The target was an SH3 domain-containing protein from Clupeocephala.

Target sequence: MNHPLHFALLLLSLGFLCQTTTNAVLMDKLAYSKICADEECSYALSMAVALDDFTAPDCRFINIRKDQMIYVYSKLTPEEGTGVFWSGSVYSERYVDQMGILGYFPSNLVKETTKFKKDTDTVAIPTADVDFYCF

Starting minibinder sequence: GLEEEYRRVLAEAKRRLRGRNREGYRLARRINRVYRIFLHEEKVSEELIEAFRRAQRFIVEERFADDEEARRLLERLAEIIVRVIRRANQ

Modelled complex:
Amino acid sequence: MNHPLHFALLLLSLGFLCQTTTNAVLMDKLAYSKICADEECSYALSMAVALDDFTAPDCRFINIRKDQMIYVYSKLTPEEGTGVFWSGSVYSERYVDQMGILGYFPSNLVKETTKFKKDTDTVAIPTADVDFYCF
Amino acid sequence: GLEEEYRRVLAEAKRRLRGRNREGYRLARRINRVYRIFLHEEKVSEELIEAFRRAQRFIVEERFADDEEARRLLERLAEIIVRVIRRANQ
């Protein structure tokens, strides 16, 4: 039995689901493993200072400015042909709405000033697709 | 105490939002990151605390208008943080 109305309703449902998922964009992984302070990457590994400016090339990354304080939450294990990236959040009293937003940046553009977690107490975790979603 | 209440509220927010409201789950985790940043600071000014409260209220009202449970959970998290940080400043 051909039910064109059911097909049209199915197509509308699919279109609606696509609309509800368009706010997040899955980007290519920068790495397949990461080091965090805990299994949920909820605690910062360290606090660092930016040595130079960095402009985010896409939504996986964050902008940093020279001398800005950064809380580092994960360190990606380098892959062949890719740079070494860490993820973190900037501290900014001027732009409080940027605090707590995670993004990637080149590790060689920061210097850790305080380590909150000893290297021996960190955990290695596989990266997930959600680590590279953008909103 | 107040810190235990925060941990309970955060765990419940993460549990209820995970798999149901991805953006809300991510905001709960972000709010926790700001909380922990404030704990690492020796003293957080009242101006910064109020700026955080305003920023979170704006995001919750604009981004979660259609999900009252998410709004309630996220607002409660932000309010408890303010109370914890003000106590810590004393």

Nothing was measured in a laboratory; every structure and every outcome below was a computed prediction.

The first mutant carried A28V, at a position in binder helix 2 that made no lasting contact with the target. Its predicted grip was far looser than that of the starting design, which remained the incumbent. No reliable bound arrangement emerged. Valine branches close to the backbone and may have strained or crowded the helix.

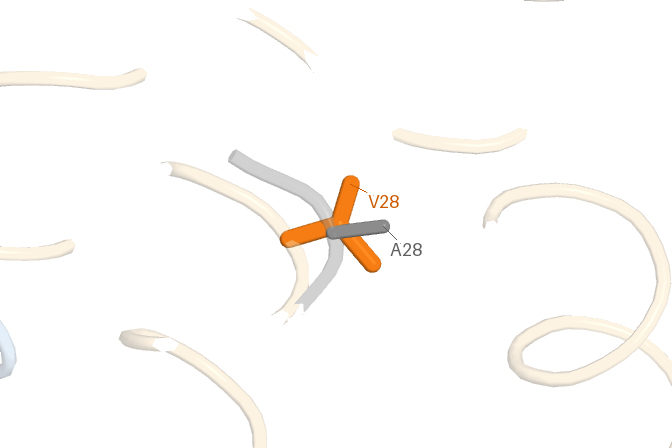
A28V on the earlier design's pose, with no target residue near enough to draw; close-ups show old side chains in gray, new ones in orange and target residues in blue. These views use one predicted model apiece and draw its polar contacts as dashes; a bond that most other predictions lack is treated as absent in the text.

F38M replaced a helix 2 phenylalanine that rested on target M99. Of the two designs, the incumbent was predicted to be much the better binder. The mutant could not be placed with confidence, suggesting that in this sequence a flexible methionine substituted poorly for the rigid ring.

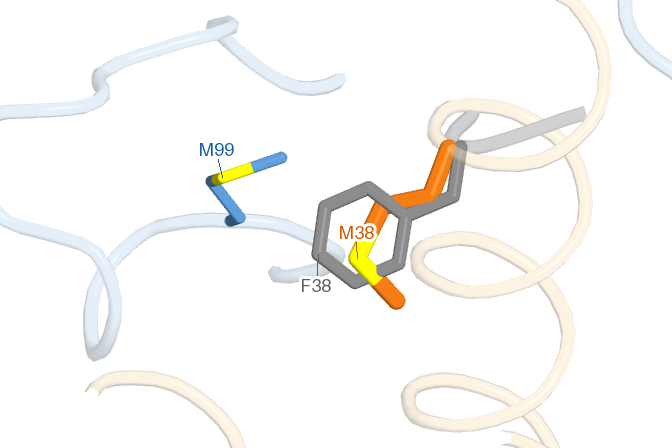
F38M on the earlier pose, beside target M99.

The next mutant combined R33K, L48Y and A51L. In helix 2, R33 lay against target Y73, G100 and L102 and hydrogen-bonded to the G100 backbone. In helix 3, L48 touched target E93 and V96, and A51 also met V96. The changes were predicted to weaken binding greatly, and left no convincing complex. Lysine may have lacked arginine's reach, or the larger helix 3 residues may have crowded V96.

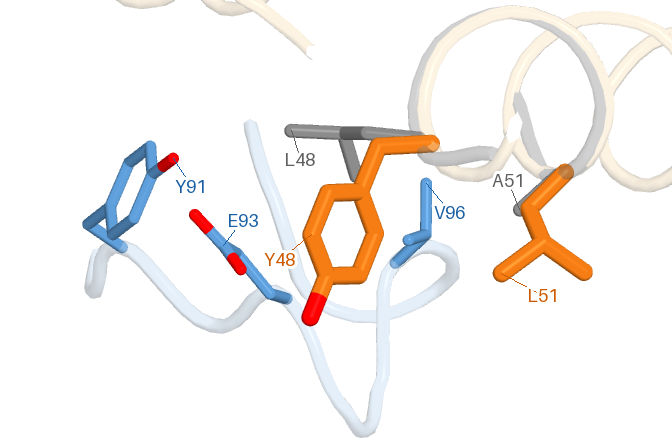
L48Y and A51L on the earlier pose, with target Y91, E93 and V96.

R29K, I37V and L48I each kept the character of the original side chain. In helix 2, R29 hydrogen-bonded to the backbone of target E40 and I37 nestled among target Y71, Y91 and M99, while L48 met target E93 and V96. The combination was predicted to be detrimental to binding, and its placement was uncertain. Length and shape evidently could matter even when charge and hydrophobicity were preserved, although no single change could be blamed.

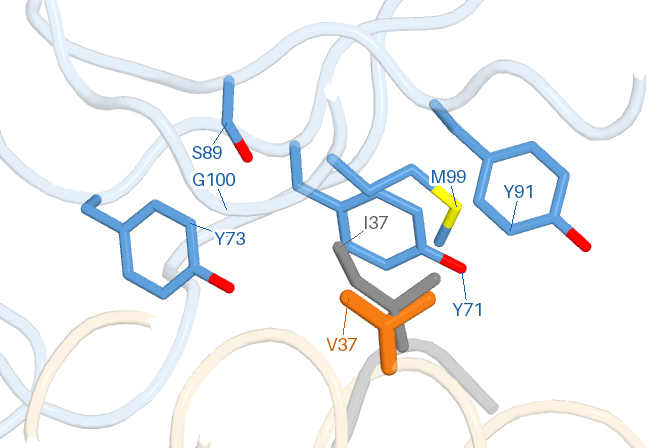
I37V among target Y71, Y73, Y91 and M99.

R18K, F38M and E41Q came together. The loop residue R18 had no regular target partner, F38 touched target M99, and E41 in helix 2 leaned on target Y91 and hydrogen-bonded to target Y71. The modelled grip was tighter than before, and this mutant became the incumbent. K18 grazed target E40, M38 grazed M99, and Q41 lay against target M69 and Y91. Binder H40 now supplied the bond to Y71, while R33 lost its packing against target G100. Since F38M alone had been harmful, its effect apparently depended on one or both of its companions.

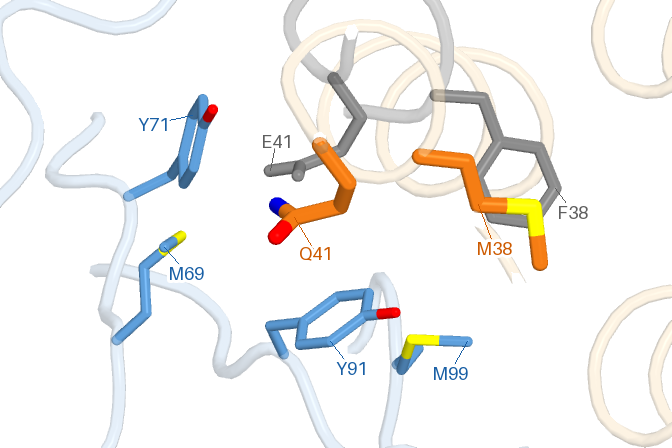
E41Q and F38M with target M69, Y71, Y91 and M99.

K14I replaced the helix 1 lysine that formed a salt bridge with target E40. Between mutant and incumbent, the prediction favored the incumbent by a wide margin. No dependable pose was found, plausibly because an uncharged isoleucine could not pair with the glutamate.

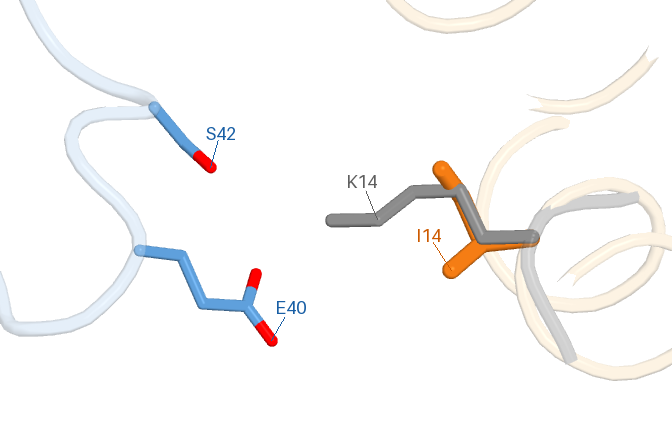
K14I on the earlier pose, near target E40 and S42.

E42G altered a binder loop residue just beyond helix 2 that had no persistent target contact. The change was predicted to strengthen binding and was carried forward. G42 made no steady contact either, but Q41 gained a hydrogen bond to target Y71, and R33 again packed against target G100. Glycine's backbone freedom may have let the end of the helix settle more comfortably.

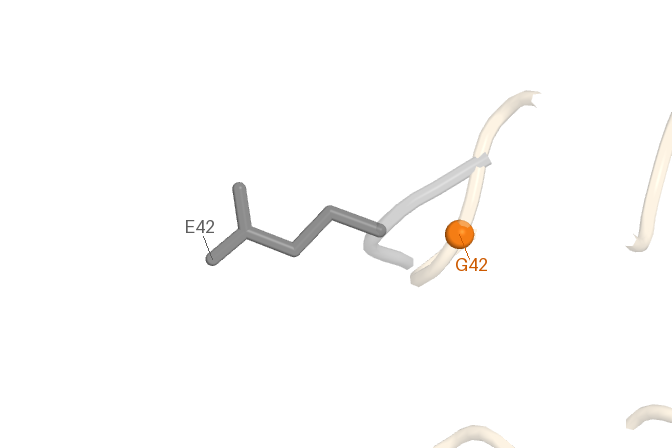
E42G with the old binder laid onto the new pose and no target residue near enough to draw.

R63P changed a helix 3 arginine that did not consistently reach the target. Applied to this binder, it was predicted to be highly detrimental, and the bound arrangement became uncertain. Proline lacks the backbone hydrogen used in helical bonding, so local distortion was one possible cause.

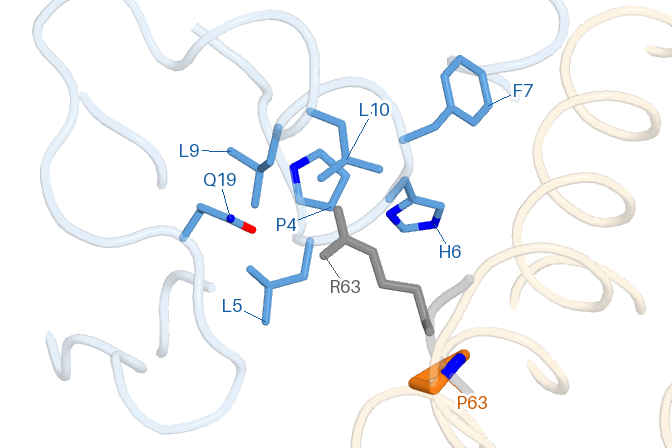
R63P on the earlier pose, with target residues including L5, F7, L10 and Q19.

F52Y, F58M and E62P all fell in helix 3, where F52 brushed target V96 and the other two had no steady target partners. The predicted grip was neither appreciably tighter nor looser, so the incumbent stayed. Y52 still brushed V96, although packing was lost between R33 and target G100 and between I37 and target M99. These peripheral positions seemed tolerant in combination, even of a proline.

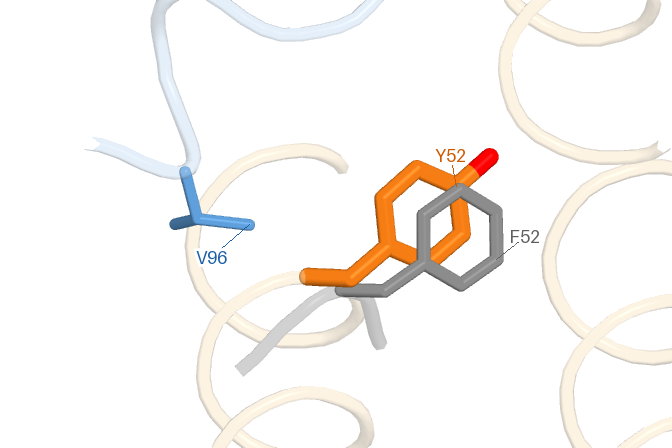
F52Y beside target V96.

Q41F replaced the glutamine that lay against target M69 and Y91 and hydrogen-bonded to target Y71. Of the two, the incumbent was by far the better predicted binder. F41 kept both packing partners but could not form the bond. Because Q41 had earlier served without that bond, the ring's bulk or lack of polarity probably mattered too.

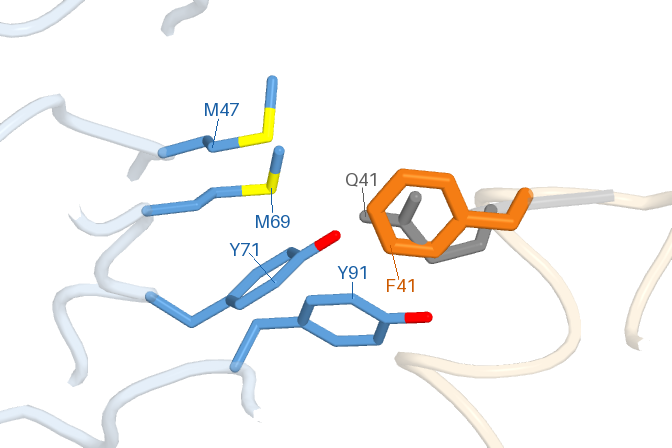
Q41F among target M47, M69, Y71 and Y91.

R33Y exchanged the arginine that stretched along target Y73, G100 and L102 and bonded to the G100 backbone. It was predicted to weaken binding severely, and no trustworthy complex resulted. A stiff tyrosine probably could not reproduce arginine's pairing of a flexible stem for packing with a tip rich in hydrogen-bond donors.

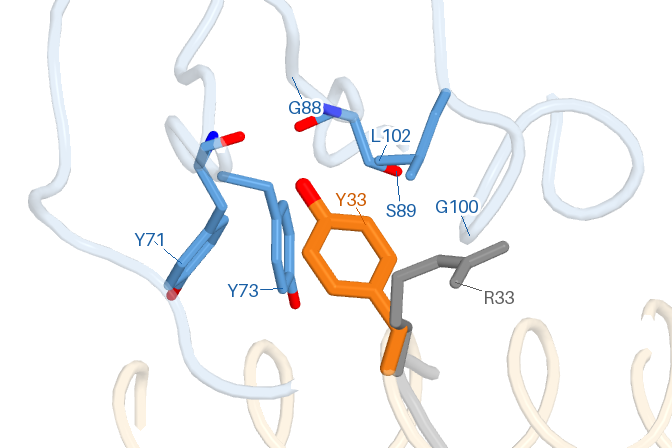
R33Y on the earlier pose, with target Y71, Y73, G100 and L102.

R22K, E23K and V34L lay along helix 2. R22 lightly touched target Y133 and F135, E23 just reached F135, and V34 sat on target M99. The set was predicted to be very harmful to binding and gave no clear pose. Leucine may have fitted poorly against M99, but the charge reversal at position 23 or the loss of R22 could also have contributed.

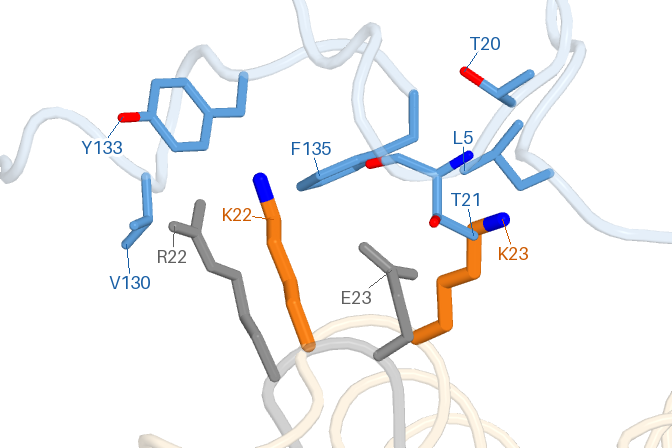
R22K and E23K on the earlier pose, near target V130, Y133 and F135.

R30I, R33S and R36V replaced three helix 2 arginines. R30 hydrogen-bonded to the backbone of target D97 and M99 and touched target G100 and I101, R33 bonded to the G100 backbone, and R36 rested on target Y43. The computed grip was far looser, with no well-defined complex. Isoleucine has no side-chain donor and serine is short, so lost backbone bonds were a likely, though unisolated, cause.

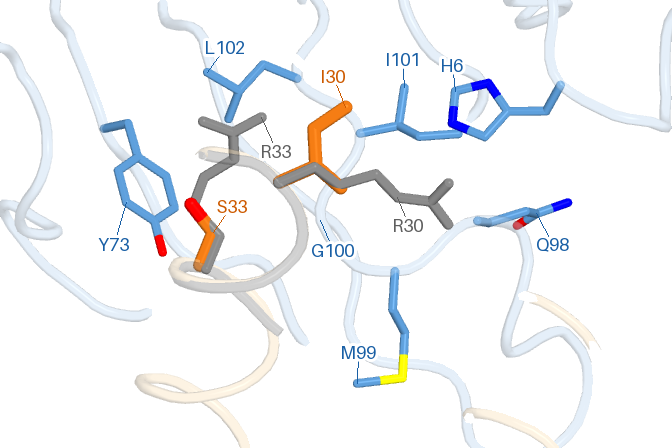
R30I and R33S on the earlier pose, with target Y73, M99, G100, I101 and L102.

K14N, R33L and L48I spanned three helices. K14 paired with target E40, R33 held the target G100 backbone, and L48 by now touched target Y91, E93, V96 and M99. The incumbent was expected to bind much better than this mutant, whose position remained unresolved. Each site had figured in an earlier setback, and the missing charge, missing donor or altered branching could each have played a part.

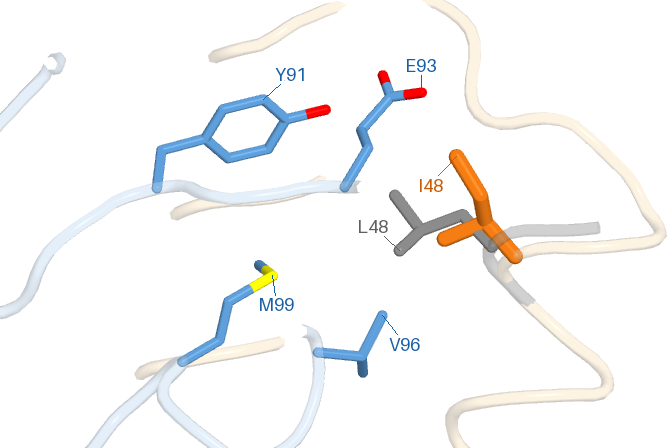
L48I on the earlier pose, among target Y91, E93, V96 and M99.

Another mutant joined K14T, I37P and H40Y. K14 bridged to target E40, and I37 contacted target Y71, Y91 and M99. H40, in helix 2, lay against target M47, Y71 and F116 and hydrogen-bonded to Y71. The changes were predicted to weaken binding sharply, and no credible pose emerged. Proline within the main binding helix was a natural suspect, though the other changes were not ruled out.

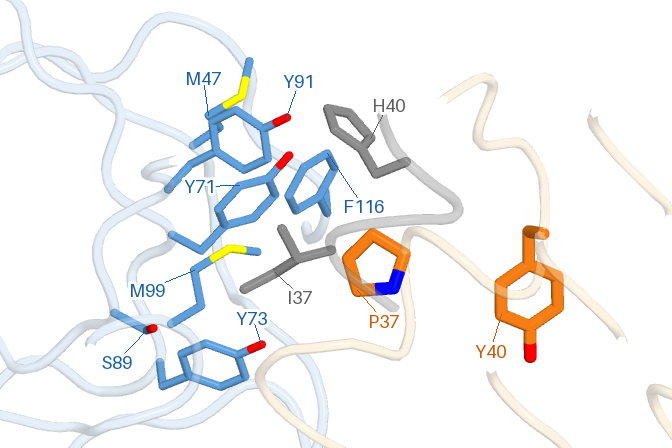
H40Y and I37P on the earlier pose, with target M47, Y71, Y91, M99 and F116.

E75R reversed a charge in helix 4, at a position without stable target contact. It was predicted to be strongly detrimental to binding. R75 also stayed off the target, yet the binder shifted, losing the packing of R33 against target G100 and of Q41 against target M69. The contacts did not explain how the change acted from a distance.

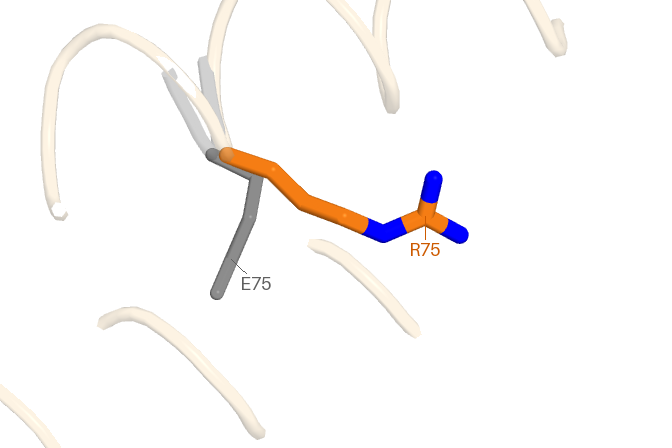
E75R with the old binder laid onto the new pose and no target residue within drawing range.

V34I added one carbon to the helix 2 side chain that sat on target M99. The predicted grip was much looser than before. I34 only skimmed target M99 and G100, the binder moved, and I37 lost its hold on M99. Together with the mutant containing V34L, this suggested little room for anything larger than valine.

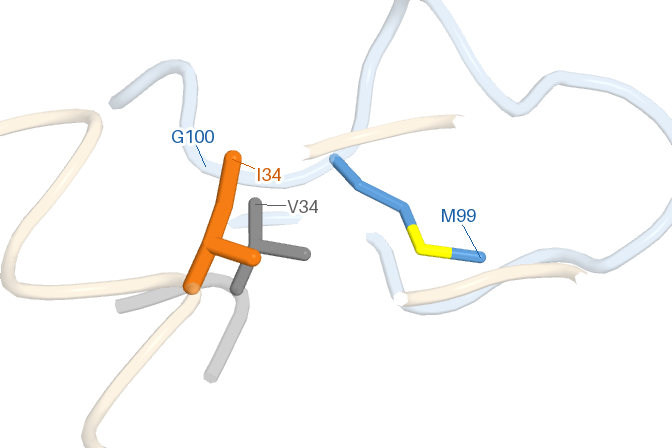
V34I beside target M99 and G100.

K14H put histidine in place of the lysine paired with target E40. Of the two designs, the incumbent was predicted to bind far better. H14 found no steady target partner, and in the shifted pose R33 no longer packed against target G100, nor Q41 against target M69. Histidine is shorter and mostly uncharged, so, like isoleucine, asparagine and threonine, it presumably could not replace the salt bridge.

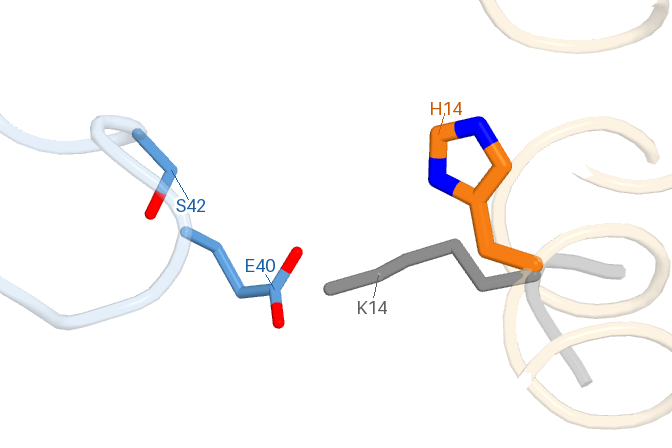
K14H near target E40 and S42.

R36W replaced the helix 2 arginine that rested on target Y43. It was predicted to strengthen binding, and the mutant became the incumbent. W36 kept Y43 as its partner while the binder shifted position. Arginine had apparently served here as a packing surface, a role that tryptophan's broad ring may have filled better against a tyrosine.

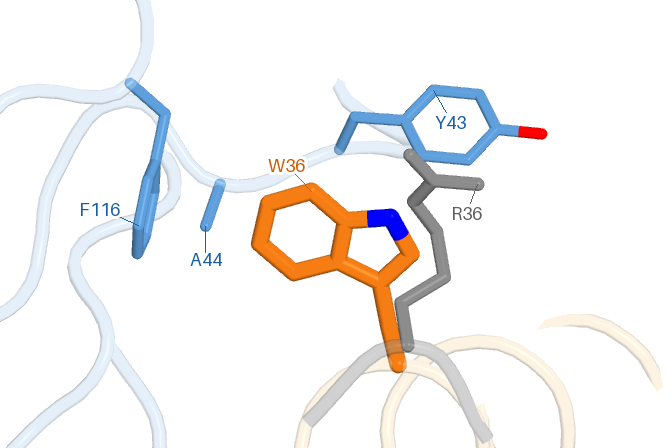
R36W with target Y43, A44 and F116.

This mutant was the best design overall. It carried R18K, R36W, F38M, E41Q and E42G, had a confidently modelled interface, and was predicted to bind far better than the starting design.

Final sequence: GLEEEYRRVLAEAKRRLKGRNREGYRLARRINRVYWIMLHQGKVSEELIEAFRRAQRFIVEERFADDEEARRLLERLAEIIVRVIRRANQ

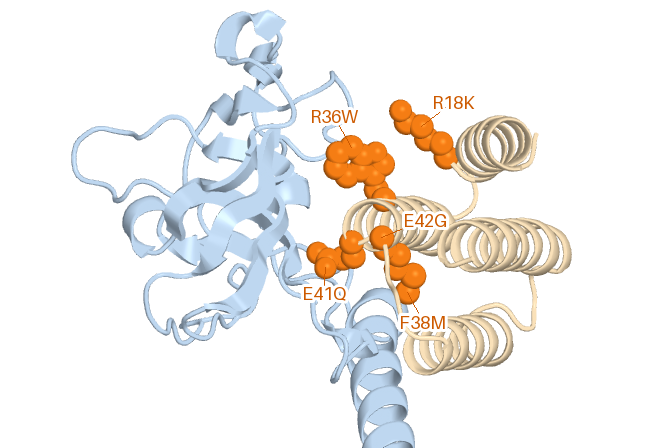
The final complex, with the target in pale blue, the binder in pale orange and side chains differing from the start as orange spheres.

The predictions favored a binder whose helix 2 carried most of the interface. Its polar contacts called for long, positively charged side chains: R30 and R33 to bond with the backbone of target D97, M99 and G100, and R29, joined by K14 from helix 1, to pair with target E40. Its packing called for closely fitted hydrophobic residues, with V34, I37 and M38 around target M99 and an aromatic W36 on target Y43. Binder H40 lay against target Y71 and F116, and a polar Q41 bonded to Y71. From helix 3, L48 and A51 covered target V96. At the margins, binder R26, I59 and R63 touched target F135, L12 and F16, respectively.

The predictions also favored glycine at binder position 42, just past the main helix. They argued against removing the charge at 14, replacing the arginine at 33, enlarging the valine at 34 or putting phenylalanine at 41. They likewise disfavored A28V, R63P and E75R, showing that a position without steady target contact was not necessarily free to change.